Mutating a minibinder against repressor LexA

The target is the bacterial repressor LexA.

Target sequence: MRITDSVDLPLLGFIAAGSPIEPHTDSEASFKVSPEMISGKKRSYVLQVKGKSMIEDHIDDGDYVVIEETQNVTDGDIVVALLDNGLATLKRFYKELTRVRLEPANSSMSPIYATNVQIQGRVVGLIRKFQY

Starting binder sequence: DRRVIRALLDRADEVLRELPPGSRDGRAARRLMALARSGGFKTADQARNFLVILRIFVFRARNQ

A model of the two together, with the target as the first chain:
């Protein structure tokens, strides 16, 4: 254990990346992470990935992603995007001339094009637990 | 399945109460809740996804 250098990040639930599953979320769950994984200037939280829309970026179903809270994202960032229907998705962000393209990292899936998308944050870390 | 969605939306209402009603996020969340109650979700997983969004909004509000 590193001396007092861990940061507790709350697990806020699951983010759909293409496939629905039944959550077993403990709303009190948290992750201890190294301060080097996050910005000291912005807050972060953790979501668990559901589905395979980001599998080609090596983010698989069941992985935990560390999300930096920001609306300031650049092309290629993996983001949590809130759509007009009240649902969130995990995708790569690309700003186009008149719209946003939300690109899955899965060649069997299609992009989402939107002019009204609210960026909730971007992925800055990955936590994968292996079960033996 | 419709009973599970209703229960999840009831839980979402509890989370929603933690948002100031006059805040931008609070107003947006309440608008989305009204759409959800009018039959906007077809699966329980959509309702679970929405619940996560509300938890993100609460997390953001606590930073203010």
């Amino acid at each position: 254990m590193r001396i007092t250098d861990s940061v507790d990040l709350p697990l806020l639930g699951f983010i759909a990346a293409g496939s629905p599953i039944e959550p077993h979320t403990d709303s009190e769950a948290s992750f201890k992470v190294s301060p080097e994984m996050i910005s000291g200037k912005k807050r972060s939280y953790v979501l668990q990935v559901k589905g395979k829309s980001m599998i080609e970026d090596h983010i698989d179903d069941g992985d935990y992603v560390v999300i930096e809270e920001t609306q300031n994202v650049t092309d290629g960032d993996i983001v949590v995007a809130l759509l007009d229907n009240g649902l969130a998705t995990l995708k790569r962000f690309y700003k186009e001339l008149t719209r946003v393209r939300l690109e899955p990292a899965n060649s069997s899936m299609s992009p989402i094009y939107a002019t009204n998308v609210q960026i909730q944050g971007r992925v800055v870390g990955l936590i994968r637990k292996f079960q033996y | 399945d419709r009973r599970v969605i209703r229960a999840l939306l009831d839980r979402a209402d509890e989370v929603l109460r933690e948002l100031p009603p006059g805040s931008r996020d609070g107003r947006a969340a309440r608008r989305l809740m009204a759409l959800a109650r009018s039959g906007g979700f077809k699966t329980a997983d959509q309702a679970r996804n929405f619940l996560v969004i509300l938890r993100i909004f609460v997390f953001r509000a606590r930073n203010q």

All structures here are computer models, and every effect on binding is predicted from them rather than measured.

Round 1. R55E reverses a charge in binder helix 3, where the arginine rests against target L12. With R55E in place, predicted binding is about the same as for the starting design, which remains the template for further mutations. The glutamate only grazes L12, suggesting that neither close contact nor positive charge matters much here.

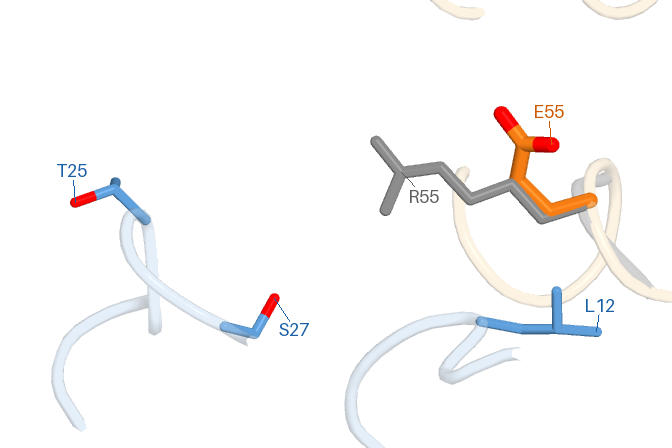
Binder mutation R55E near target L12, T25 and S27, with the old side chain in gray, the new one in orange and target residues in blue. Here and below, any dashes link polar atoms that lie close in one sampled model; a bond that most other predictions lack is treated as absent in the text.

Round 2. D45I and F59E both alter helix 3. Binder D45 brushes target P20 and I21, while binder F59 sits among target P10, L12, R43, S44 and Y45, with a backbone hydrogen bond to R43. Predicted binding after the pair is far weaker, and the template stays. The binder can no longer be placed reliably. Putting a charge into a partly hydrophobic pocket is a plausible cause, but the loss of D45 may contribute.

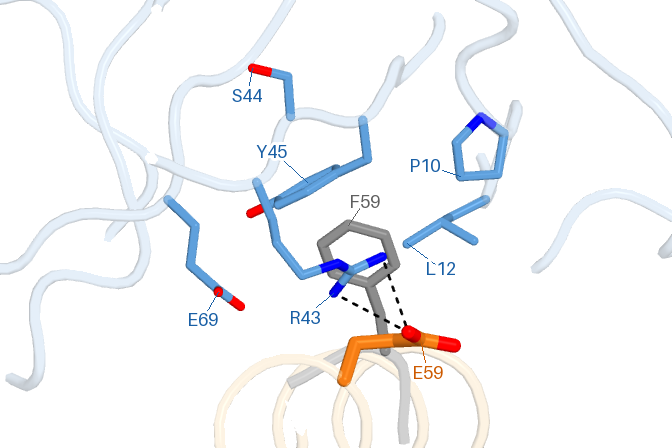
Binder mutation F59E with target P10, L12, R43, S44, Y45 and E69.

Round 3. F59W enlarges the helix 3 ring that sits among target P10, L12, R43, S44 and Y45. For this mutation, modelled binding improves greatly, and the variant becomes the template. The tryptophan keeps those neighbours and reaches target E69, though the backbone hydrogen bond is absent in this model. Elsewhere, binder L32, F41 and V52 gain contact with target L82, G86 and L47 respectively, while binder N49 leaves target L87. The broader ring probably fills the pocket better and may adjust how the whole binder sits.

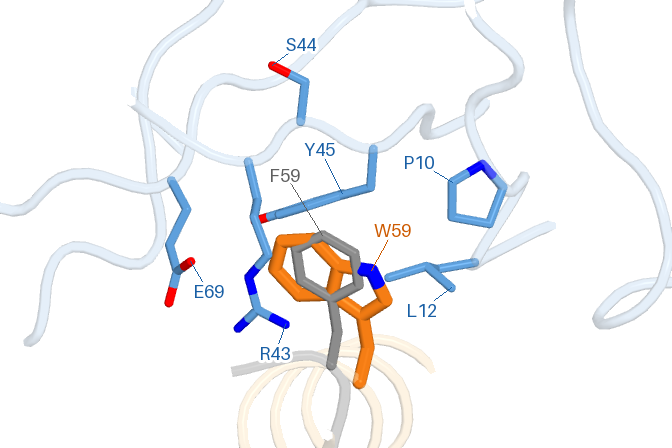
Binder mutation F59W with target P10, L12, R43, S44, Y45 and E69.

Round 4. V52A shortens a helix 3 side chain that touches target G13 and L47. If V52A goes ahead, the template is expected to be the better binder by far, so the valine stays. Alanine still meets G13 but no longer reaches L47. Surrounding contacts rearrange, with binder L32 and F41 giving up those they gain in round 3. Valine's branched side chain seems to fill space that a lone methyl group cannot.

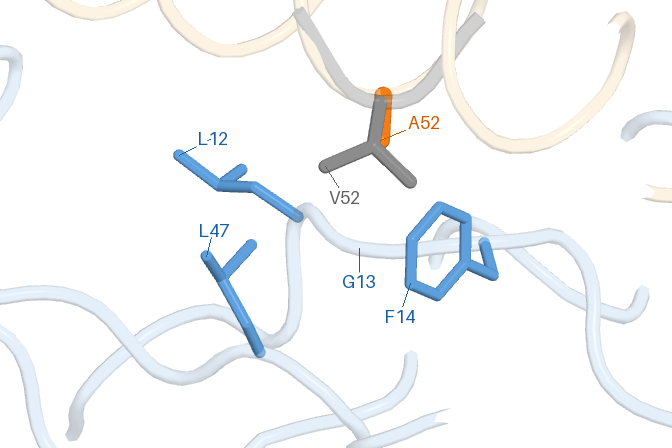
Binder mutation V52A with target L12, G13, F14 and L47.

Round 5. R11E and N63E add negative charge at distant sites. Binder R11, in helix 1, skims target I21, E22, P23 and H24, while binder N63, in the terminal loop, has no lasting contact. Following these mutations, the complex shows improved predicted binding, and both enter the template. Binder E11 makes no consistent contact, and binder E63 lightly touches target R43. Attraction to that arginine may help, but such sparse contacts neither explain the gain well nor show which mutation supplies it.

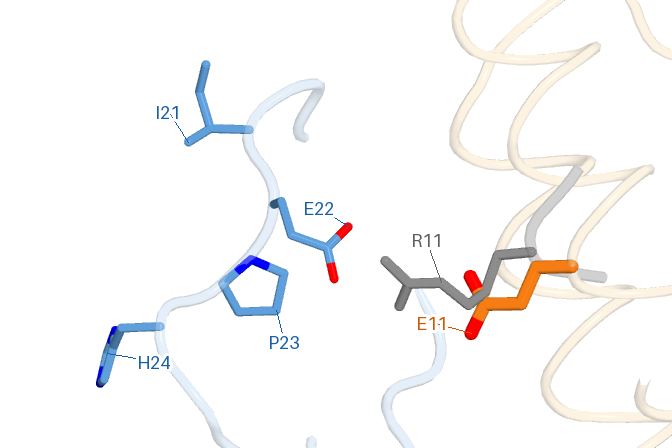
Binder mutation R11E with target I21, E22, P23 and H24.

Round 6. F41K replaces a binder loop phenylalanine lying against target G86 and L87. It leaves the binder's predicted hold far looser than the template's and is dropped. The lysine finds no stable partner. Binder L32 also loses target L82 and G86, and binder D45 loses target A16, although binder N49 and E63 gain contacts. The ring likely provides a hydrophobic anchor that a flexible, charged chain cannot replace.

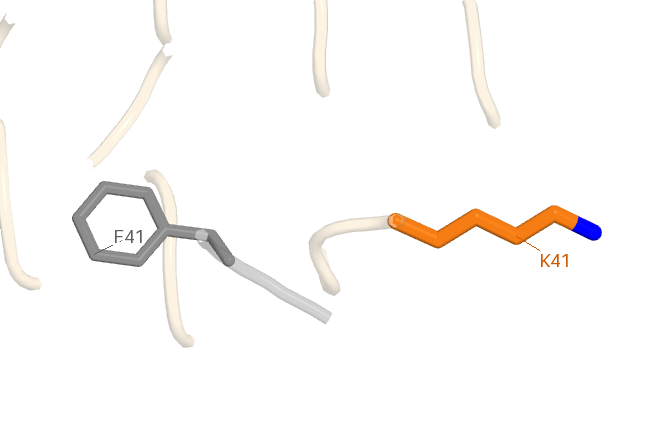
Binder mutation F41K, with the previous binder superimposed on the new pose.

Round 7. D45Y and R60H change opposite ends of helix 3. In the current template, binder D45 touches target A16 and G18, hydrogen-bonds to the backbone of G18 and S19, and forms a salt bridge with K50. Binder R60 forms a salt bridge with target E69, a hydrogen bond to Q120 and a backbone hydrogen bond to R43. With both mutations in place, computed binding is far weaker than for the template, and neither is kept. No dependable binding arrangement emerges. Disruption of either polar network could be responsible.

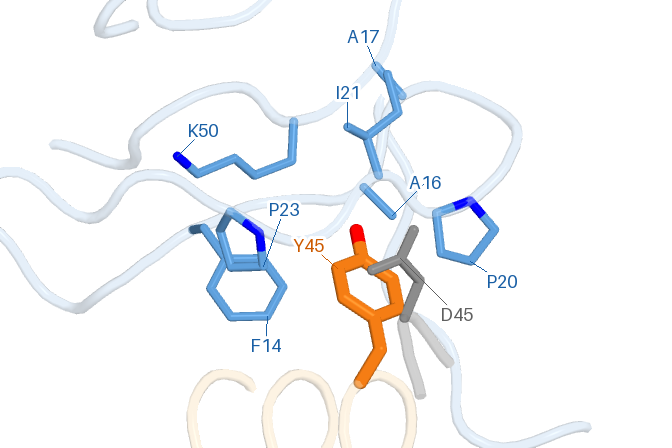
Binder mutation D45Y with target F14, A16, A17, P20, I21, P23 and K50.

Round 8. R55P and I56F alter neighbours in helix 3. Binder R55 grazes target L12 and G13, and binder I56 leans on target Y45. Binding after the pair is predicted to be far weaker, so the template stands. The binder's position becomes too uncertain to assign contacts. Proline may distort the helix, phenylalanine may crowd the interface, or both.

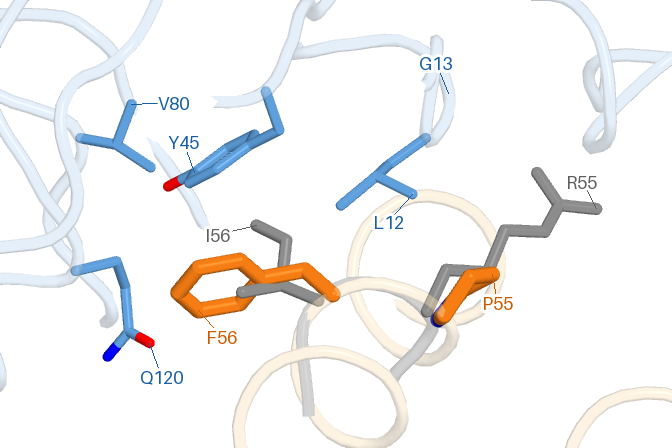
Binder mutations R55P and I56F with target L12, G13, Y45, V80 and Q120.

Round 9. I53M puts an unbranched side chain where helix 3 meets target L82 and A88. In this case, predicted binding suffers badly, and the isoleucine stays. Methionine keeps L82 but loses A88. Both side chains are hydrophobic, so isoleucine's compact, branched shape probably matters to the fit.

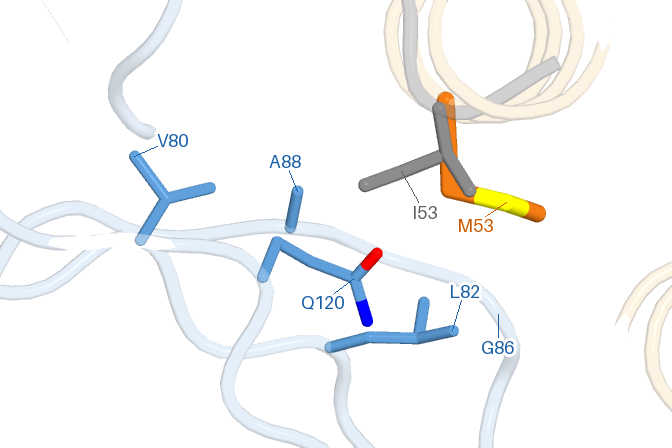
Binder mutation I53M with target V80, L82, G86, A88 and Q120.

Round 10. E63D shortens the acidic loop residue that brushes target R43. If E63D goes ahead, the template is expected to be roughly matched as a binder, so the glutamate is retained. Aspartate makes closer contact with R43 and forms a salt bridge. The extra interaction brings no evident benefit, perhaps because water competes for charges at the end of the chain.

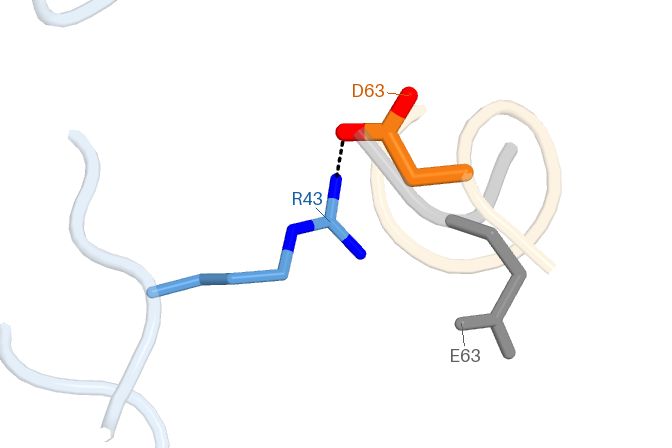
Binder mutation E63D with target R43.

Round 11. R31P and L35I both fall in helix 2. Binder R31 hydrogen-bonds to the backbone of target D84, and binder L35 touches target N85. Following the pair, the complex shows essentially unchanged predicted binding, and the template stays. The proline has no persistent contact, while the isoleucine still meets N85. The bond to D84 appears dispensable, although opposing effects of the two mutations could cancel.

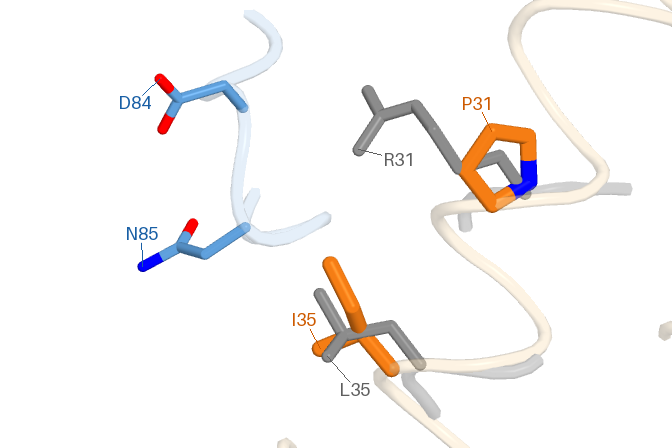
Binder mutations R31P and L35I with target D84 and N85.

Round 12. D45L and F57Y return to helix 3. Binder D45 engages target A16, G18, S19 and K50, while binder F57 lightly touches target L82 and Q120. The pair leaves the modelled hold looser than the template's and is not kept. Leucine retains only A16, without the hydrogen bonds or salt bridge. Tyrosine keeps the ring's faint contacts and adds one with target Q118. Losing aspartate's polar interactions is a reasonable explanation, but the added hydroxyl may also carry a cost.

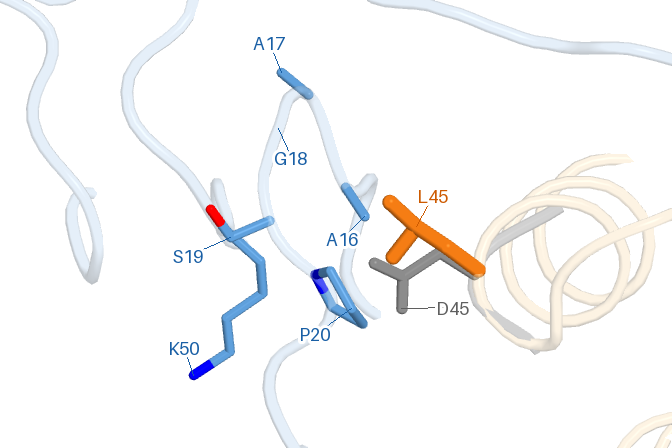
Binder mutation D45L with target A16, A17, G18, S19, P20 and K50.

Round 13. F57L replaces the helix 3 ring that skims target L82 and Q120. With F57L in place, predicted binding is weaker than for the template, so the phenylalanine stays. Leucine grazes only Q120, while binder E63 makes firmer contact with target R43. The larger, flat ring may cover the hydrophobic L82 more usefully than its light contact suggests.

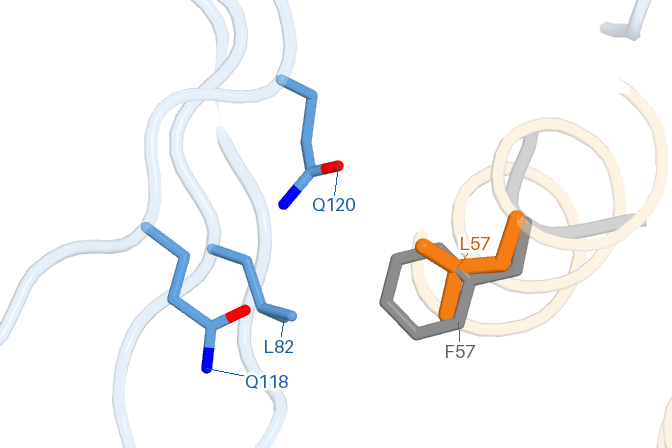
Binder mutation F57L with target L82, Q118 and Q120.

Round 14. L35I changes the helix 2 residue beside target N85, and I56V trims the helix 3 residue against target Y45. Computed binding after these mutations is weaker, and both are set aside. Binder I35 only brushes target D84 and N85, while binder V56 keeps target Y45 and adds L12. Since L35I is tolerated in round 11, the smaller side chain at 56 is the likelier cause, though neither mutation is tested alone and the contacts do not settle it.

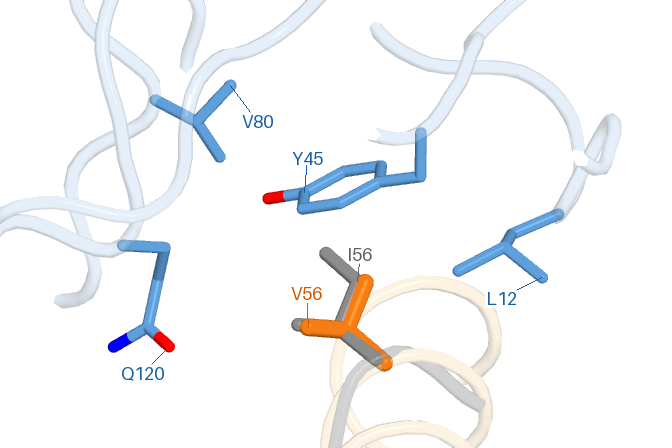
Binder mutation I56V with target L12, Y45, V80 and Q120.

Round 15. I53F places a ring where helix 3 meets target L82 and A88, and E63D again shortens the loop residue near target R43. For this pair, predicted binding suffers severely, and the template is retained. The model gives no trustworthy placement of the binder. E63D alone is about neutral in round 10, which points to I53F. As with methionine, the shape probably does not fit, and the ring may simply be too bulky.

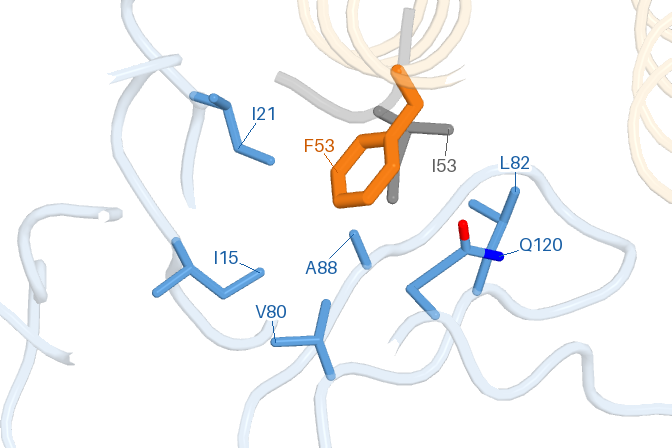
Binder mutation I53F with target I15, I21, V80, L82, A88 and Q120.

Round 16. A28K lengthens a helix 2 residue with no regular target contact. R48Q neutralizes a helix 3 residue that lies on target F14, close to the positive target K50. If both go ahead, the template is predicted to be outperformed, so this variant replaces it. Binder K28 touches and hydrogen-bonds to target Q118, while binder Q48 only grazes F14. Binder I53 gains target Q120, and binder V52 loses target F14 and L47. The new hydrogen bond, reduced charge repulsion, or both could explain the gain.

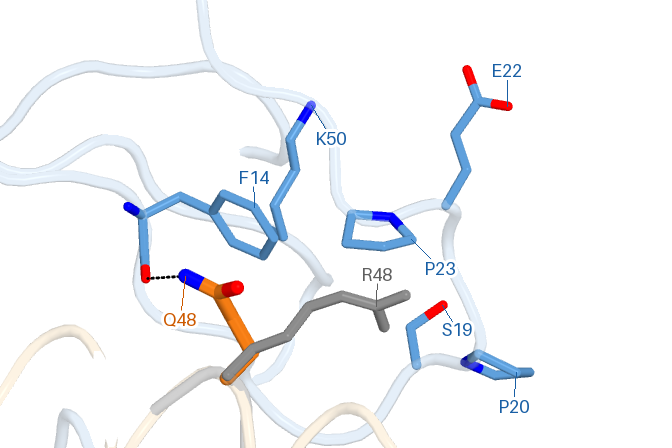
Binder mutation R48Q with target F14, S19, P20, E22, P23 and K50.

Round 17. L32R introduces a charge where helix 2 rests against target L82 and G86. Following L32R, the complex shows greatly impaired predicted binding, and the leucine stays. Arginine keeps G86 but loses L82. Binder K28, F41 and R60 also lose their packing against target Q118, G86 and E69 respectively. A long, charged side chain probably suits this hydrophobic spot poorly and unsettles the wider interface.

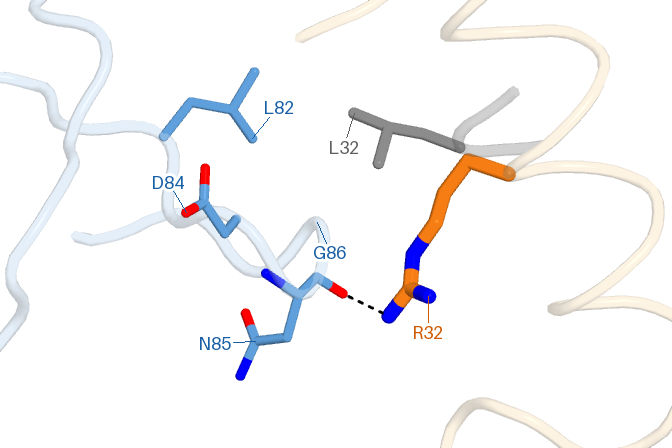
Binder mutation L32R with target L82, D84, N85 and G86.

The best design is the template from round 16, carrying R11E, A28K, R48Q, F59W and N63E. It is predicted to bind far better than the starting design, and its interface is modelled with confidence.

Final binder sequence: DRRVIRALLDEADEVLRELPPGSRDGRKARRLMALARSGGFKTADQAQNFLVILRIFVWRAREQ

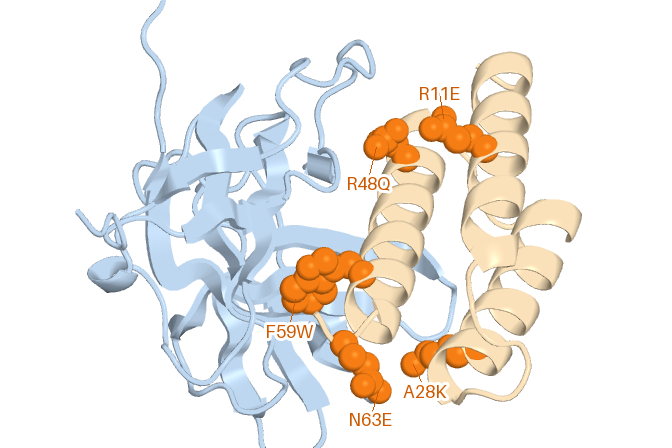
The final complex, with the target in pale blue, the binder in pale orange and side chains that differ from the start as orange spheres.

The predictions favor a binder that lays closely fitting hydrophobic side chains from helix 3 against the target's strands. Tryptophan at binder position 59, among target L12, R43, S44, Y45 and E69, gives the clearest single gain. Valine suits position 52 over target G13, isoleucine suits 53 against target L82 and A88, and phenylalanine is preferred at 57. Isoleucine probably also suits 56, beside target Y45. Outside that helix, binder L32 and F41 supply hydrophobic cover for target L82, G86 and L87.

Polar contacts surround this core. Binder N49, never varied, hydrogen-bonds to the backbone of target A16 and A88. Paired mutations, which cannot establish individual effects, support keeping binder D45 near target A16 and binder R60 near target E69 and Q120. They also favor binder K28 reaching target Q118 together with a neutral residue at 48, and binder E11 together with an acidic residue at 63.

The predictions argue against charged replacements at binder positions 32 and 41, and probably 59, and against shrinking 52 or reshaping 53. Proline within helix 3 is also suspect, even though a variant with proline in helix 2 is tolerated.